Editing a Minibinder Against Holo-[acyl-carrier-protein] Synthase

The target was holo-[acyl-carrier-protein] synthase from Thermus thermophilus: MIVALGADLVEIARVERLLSRHGERALRRLFHEEEVAYALARQNPFPSLAARLAAKEAFQKCWPESLSWKEVWVGMEGKRPALRFAPRIEARMAEEGLFAHLSLSHERSHALAVVVLEARARGGG

The starting design was a minibinder of 63 residues: DKIIRVKLIVDPEKITASEIAEKVAEPIKEALEKGLTLVGPPELKYKNGSIAEITMNFKPAKQ

Backbone model:
């Protein structure tokens, strides 16, 4: 059953301004290495970075505990983006039977992330 | 400020959780194109323990 839904919008220009002012230090503080590698492979990294930030925020809206920026990140399953989690979060989700579903998109000015948190029957009674 | 509400009726036997994420994204993108922004988290309504309805609330984006 669906137990939570989070959505977040991130202005692409805001991310560009943030990284212009604070450079690589901010990039490494906010994003997982997998996300940085993906974004820097793009001609324009800012839409991809904005989408990844939106994804972290959207998942945080589904999660009762405060998360650090690198505890949730976007990886790729083939050509499809999917959420990845630090071991402590992954273990908690497995214990609770929770699965996260991600939709990423952007338009000219904003990146959008939608996260759906699904609970399946707890394992093994 | 006027709140514009969009409701999605969902049948969890016909649509997956992943498809729901995409279906929610569509009206949000359309609203952005019309100069609206999302107000608060989407609201979920359940029937018989399954999701049945998702409501998104929008307002004009500040100019």
């Amino acid at each position: 059953m669906i137990v939570a839904l989070g959505a977040d919008l991130v202005e692409i220009a805001r991310v560009e301004r943030l990284l212009s002012r604070h450079g690589e230090r901010a990039l490494r503080r906010l994003f997982h290495e997998e996300e940085v590698a993906y974004a820097l492979a793009r001609q324009n990294p800012f839409p991809s970075l904005a989408a990844r930030l939106a994804a972290k925020e959207a998942f945080q809206k589904c999660w009762p505990e405060s998360l650090s920026w690198k505890e949730v990140w976007v990886g790729m399953e083939g050509k499809r983006p999917a959420l990845r989690f630090a071991p402590r979060i992954e273990a908690r989700m497995a214990e609770e039977g929770l699965f996260a579903h991600l939709s990423l998109s952007h338009e000219r000015s904003h990146a959008l992330a939608v996260v759906v948190l699904e609970a399946r029957a707890r394992g093994g009674g | 400020d006027k709140i514009i509400r969009v409701k999605l009726i969902v049948d969890p036997e016909k649509i997956t959780a992943s498809e729901i994420a995409e279906k929610v994204a569509e009206p949000i993108k359309e609203a952005l194109e019309k100069g609206l922004t999302l107000v608060g988290p989407p609201e979920l309504k359940y029937k018989n323990g399954s999701i049945a309805e998702i409501t998104m609330n929008f307002k004009p984006a500040k100019q």

The site lay across the target's β-strands, where nonpolar I2, L5, A7, L9, L112 and V114 were joined by polar H101, S103, H110 and E118. The binder covered it with its first helix, from A17 to L32, helped by P42 in a loop, L44 and Y46 in strand 3, and I51 in strand 4. All structures and outcomes here were computed, not measured by experiment. Each mutant was made from the best binder so far, called the working design.

The first mutant was A25W/I28W, both in the helix. A25 had only grazed target S103, L112 and V114, while I28 rested on target L112. After these edits, the binder showed a predicted loss in affinity relative to the starting design, which was retained. The mutant could not be placed reliably on the target, perhaps because two indole rings needed more room than this face of the helix allowed.

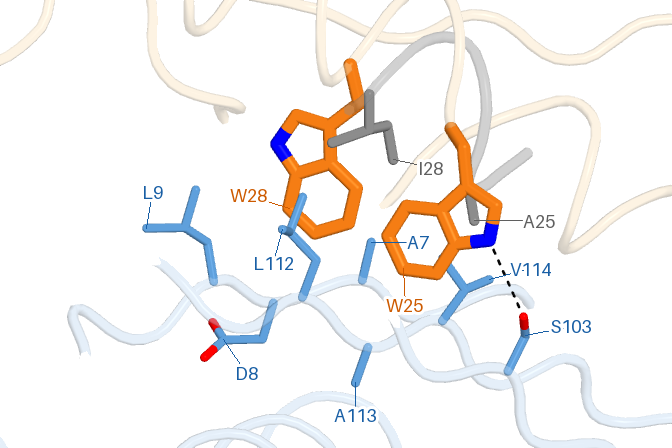
A25W/I28W near target L9, S103, L112 and V114, with old side chains gray, new ones orange and target residues blue. These views use one predicted model apiece and draw its polar contacts as dashes; the text counts only contacts that most of the models share.

E33K reversed the charge of a helix residue that had no stable contact with the target. Carrying it, the binder was predicted to attach more firmly, and this mutant became the working design. K33 made no stable contact either, although binder I54 now met target L5. The contacts offered no direct explanation for the gain.

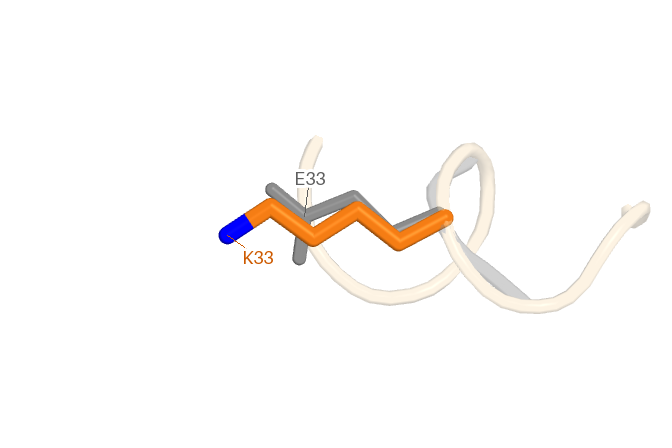
E33K, with no target residue near enough to be drawn.

V24L/Y46I altered the helix and strand 3. V24 had lain against target L5 and V114, and Y46 had touched target M1 and I2, hydrogen bonding to the latter's backbone. The computed verdict was greatly reduced binding, and the edits were dropped. No dependable complex emerged. Leucine may have crowded the helix, or isoleucine may have failed to replace tyrosine's long aromatic side chain.

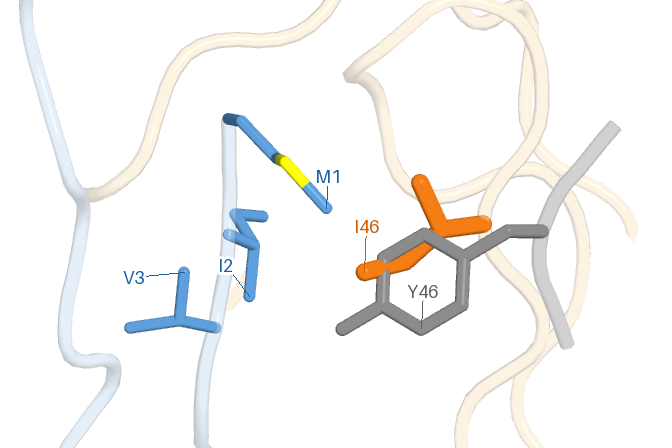
Y46I beside target M1, I2 and V3, with the mutant laid onto the earlier design's pose.

A17S/L32V changed both ends of the helix's contact face. A17 had sat against target I2, H101 and E118, and L32 against target L9 and E107. With this pair, the binder was expected to bind less avidly, so the working design stood. S17 kept target H101 and hydrogen bonded to E118 but left I2, while V32 kept only target L9. Binder S18 gained contact with target H101. The new interactions apparently did not repay the lost packing.

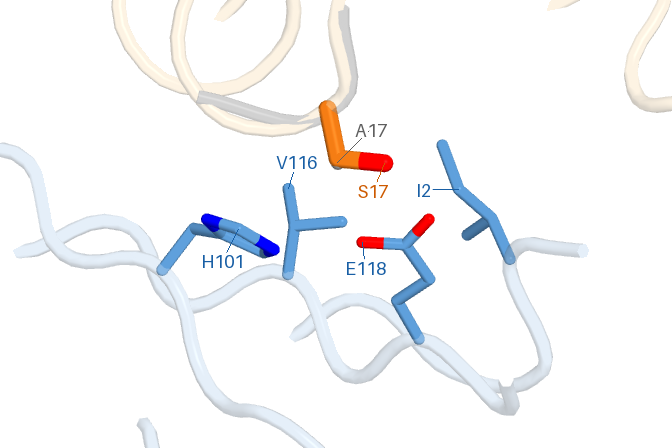
A17S among target I2, H101, V116 and E118.

A25E put a carboxylate where alanine had skimmed target S103, L112 and V114. After this edit, the binder showed a large loss in predicted affinity, and the mutant was discarded. E25 touched target L112 and hydrogen bonded to S103, but binder E22 lost its own bond to that serine, and binder K29 left target S105. The larger, charged side chain probably displaced useful neighbours in a space better suited to alanine.

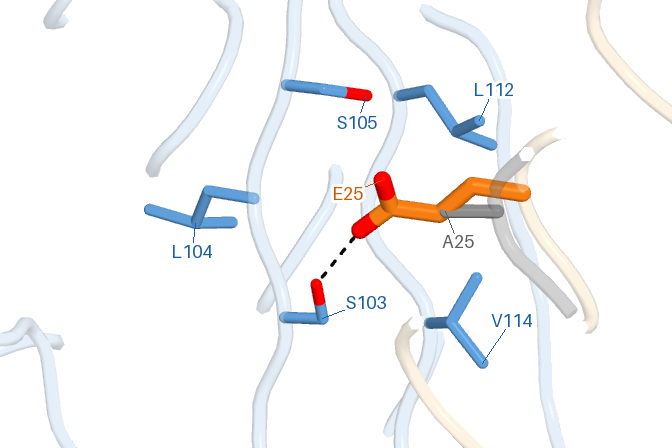
A25E near target S103, S105, L112 and V114.

A17E/L44F replaced the alanine beside target I2, H101 and E118 and the strand leucine lying on target A4 and L5. The modelled verdict was sharply reduced binding, and neither edit was kept. The mutant had no trustworthy placement. Repulsion from target E118 and the bulk of phenylalanine were both plausible causes.

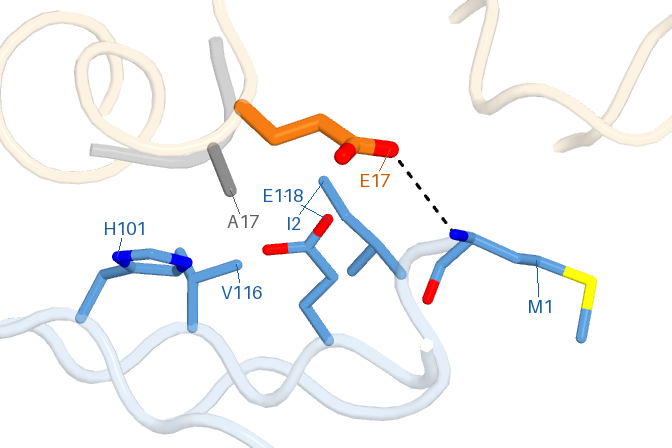
A17E near target I2, H101 and E118.

V24F/L44M edited two neighbours of target L5, with V24 also touching target V114 and L44 target A4. With these edits, the binder was expected to bind far less avidly, and the working design stayed. Its position on the target became uncertain. Both replacements were hydrophobic, which suggested that this patch was sensitive to shape as well as polarity.

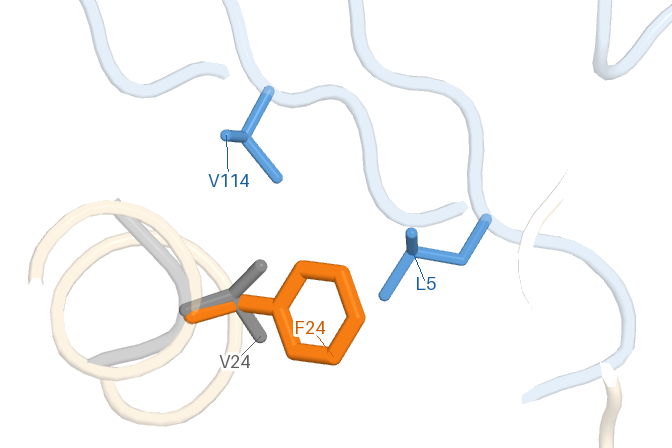
V24F beside target L5 and V114.

A17S/T37V changed the alanine facing target I2, H101 and E118, along with a strand 2 threonine that just brushed target L9. After these edits, predicted affinity fell far below that of the working design, and both were dropped. There was no reliable complex to inspect. A17S had now appeared in two unfavorable pairs, which cast suspicion on it without clearing T37V.

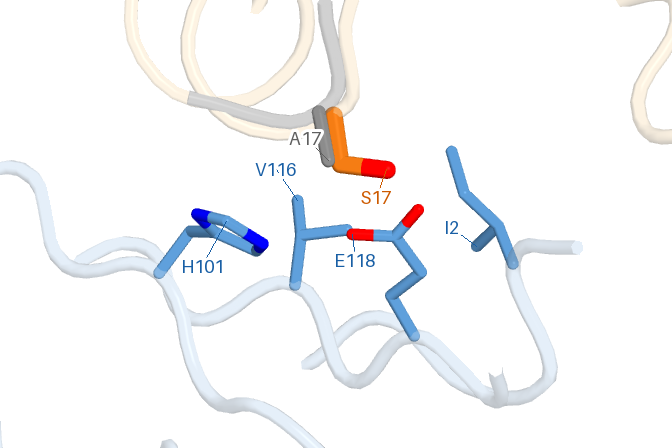
A17S with target I2, H101, V116 and E118.

E22D/L32V shortened two helix side chains. E22 had hydrogen bonded to target S103, and L32 had contacted target L9 and E107. Carrying both edits, the binder was predicted to attach more firmly, and they joined E33K in the working design. D22 kept the hydrogen bond and added a salt bridge to target R80, V32 lay against target L9 and H110, and binder S18 met target H101. The shorter acid probably held its carboxylate where it could serve both partners. L32V had earlier been part of a losing pair, so E22D was the likelier contributor, though neither was tested alone.

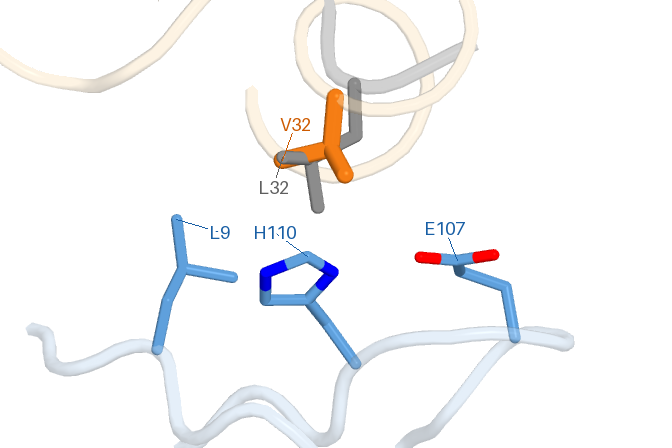
L32V beside target L9, E107 and H110.

P27E/I51L replaced a helix proline that had no lasting target contact and a strand 4 isoleucine that touched target I2. The computed verdict was improved binding, and both edits were carried forward. E27 stayed clear of the target, and L51 still met target I2. Binder A25, K29 and K33 gained contacts with target V114, L112 and E107, respectively, while binder I54 left target L5. Proline interrupts helical hydrogen bonding, so its removal may have let the helix settle, although leucine may also have fitted better.

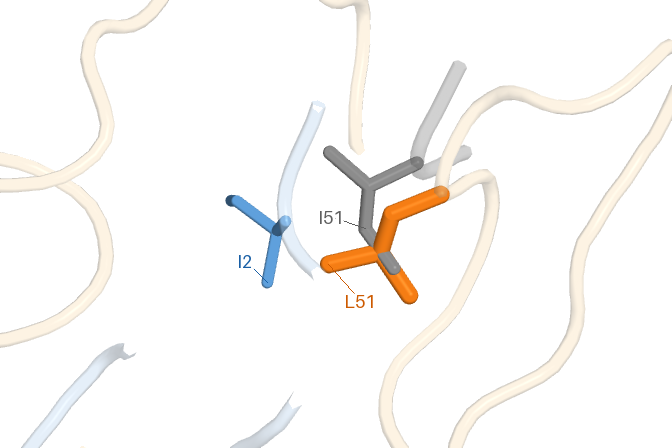
I51L beside target I2.

L51E placed a charge where leucine had rested on target I2. With it, the binder was expected to bind less avidly, and leucine was retained. E51 found no lasting partner. Binder L44 picked up target I2, but binder A17, K29 and V32 lost target I2, L112 and H110, respectively. This isolated edit suggested that nonpolar contact at position 51 helped to seat the helix as well.

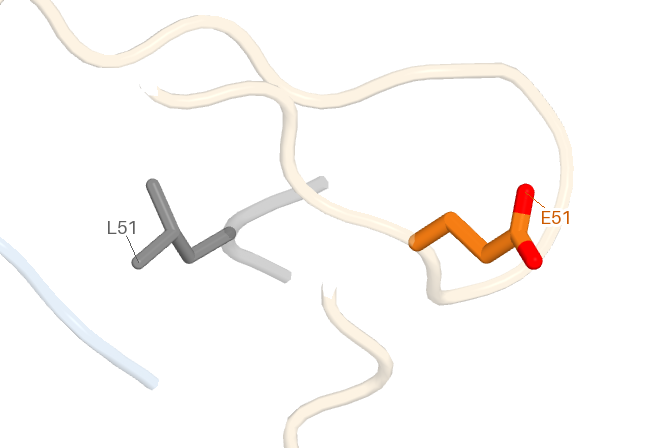
L51E, with the old binder laid onto the new pose and no target residue near enough to be drawn.

A17E/K29Q changed the alanine against target I2, H101 and E118 and the helix lysine against target L112. After these edits, the binder showed a large predicted loss in affinity, and the mutant was set aside. E17 kept alanine's neighbours but brought its negative charge close to target E118. Q29 hydrogen bonded to target S105 and the backbone of H106, while binder I28, V32 and K33 lost target L9, H110 and E107, respectively. Repulsion probably contributed, although the poor results of mutants with neutral serine hinted that position 17 disfavored polarity more generally.

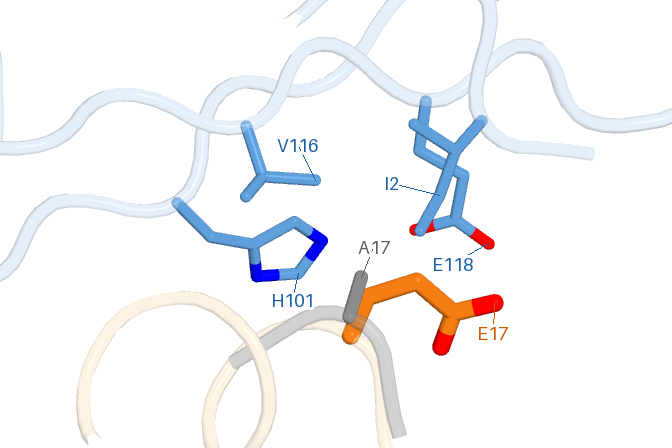
A17E among target I2, H101, V116 and E118.

D1S/S18G altered the terminal aspartate, which had no stable target contact, and a helix serine that hydrogen bonded to target R80 and touched H101. Carrying the pair, the binder was predicted to attach with about equal firmness, and the working design was unchanged. G18 merely grazed target H101, so the serine's contacts seemed dispensable.

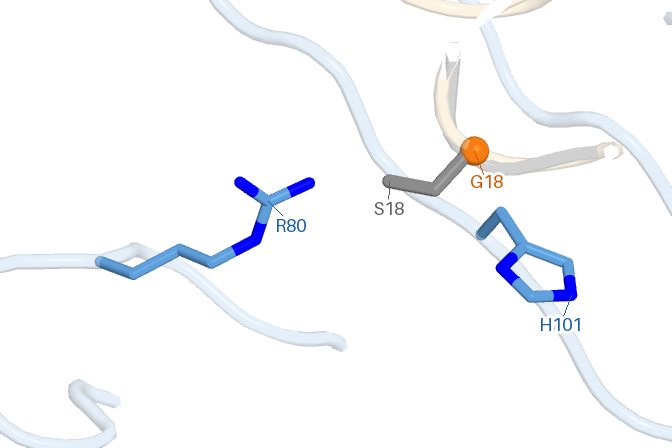
S18G near target R80 and H101.

M56L/K62N edited a strand 4 residue and a loop residue, neither in regular contact with the target. The modelled verdict was essentially unchanged binding, and the edits were not adopted. Binder I54 regained target L5, but both new side chains stayed off the interface, which probably explained the small effect.

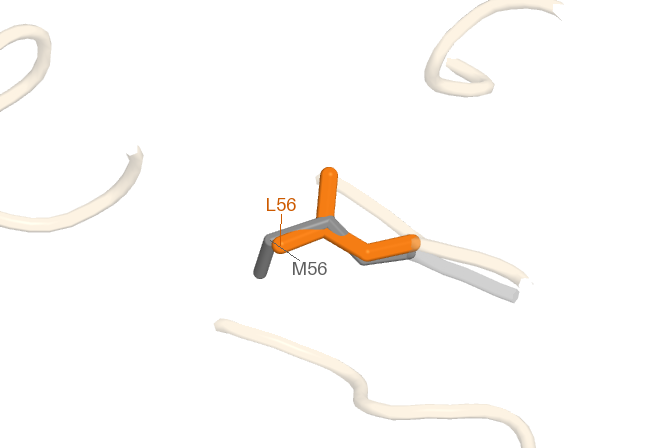
M56L, with no target residue close enough to be shown.

D22S/I28E replaced the aspartate bonded to target R80 and S103 and the isoleucine lying on target L9 and L112. With these edits, the binder was expected to bind far less avidly, and both were rejected. S22 scarcely reached target S103, and E28 kept only target L112. Binder V32, K33 and P42 also lost target H110, E107 and A7, respectively. Either the missing salt bridge or a charge on the hydrophobic patch could have been responsible.

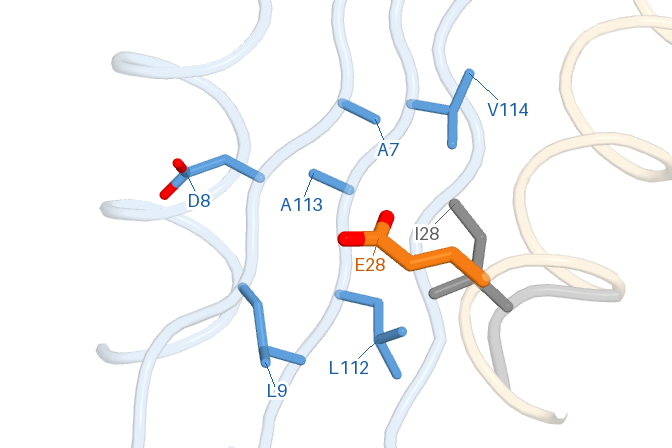
I28E near target A7, L9, L112 and V114.

K29T/T37M changed the lysine resting on target L112 and the threonine at the fringe of target L9. After these edits, the binder showed rough parity in predicted affinity with the working design, which was kept. T29 hydrogen bonded to target S105 and touched E107, M37 had no consistent partner, and binder V32 lost target H110. The gains and losses may simply have balanced.

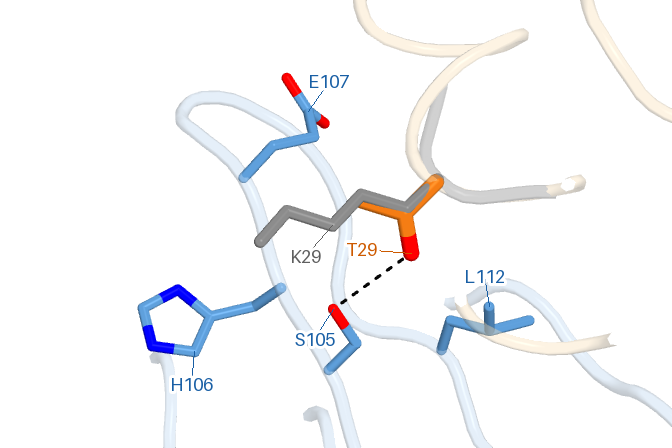
K29T among target S105, H106, E107 and L112.

The best design carried E22D/P27E/L32V/E33K/I51L, had a confidently modelled interface, and was predicted to bind far better than the starting design: DKIIRVKLIVDPEKITASEIADKVAEEIKEAVKKGLTLVGPPELKYKNGSLAEITMNFKPAKQ

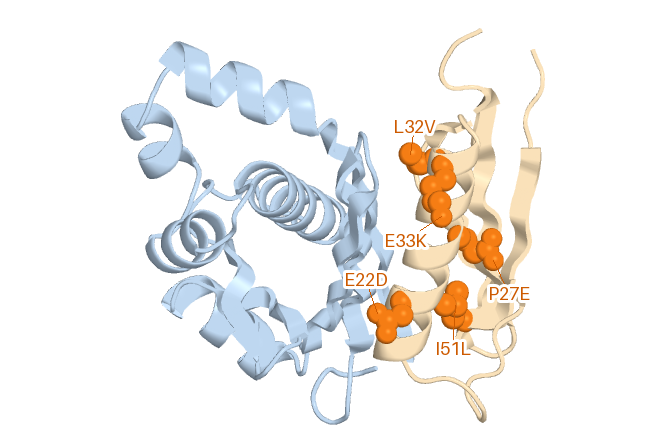
The whole final complex, with the target pale blue, the binder pale orange and side chains that differ from the start as orange spheres.

For this target, the predictions favored a closely fitting, mostly nonpolar helix face. Binder A17 lay against target I2, H101 and E118, binder I20 against I2, binder A21 against V116, and binder V24 and A25 against V114. Binder I28 and V32 supplied branched aliphatic side chains around target L9. The main polar anchor appeared to be a short acid at binder position 22, reaching target R80 and S103. Beside the helix, binder P42, L44, Y46 and L51 covered the target's N-terminal strand with hydrophobic contacts and a hydrogen bond to its backbone. Lysine at binder position 33 was favored, as perhaps was a helix without proline at 27.

The predictions disfavored glutamate at binder positions 25 and 51. On the weaker evidence of paired edits, they also argued against polar residues at 17, loss of the acid at 22, extra bulk at 24 or 25, tryptophan or glutamate at 28, and replacement of L44 or Y46. An added hydrogen bond brought no predicted benefit when existing packing was lost along with it.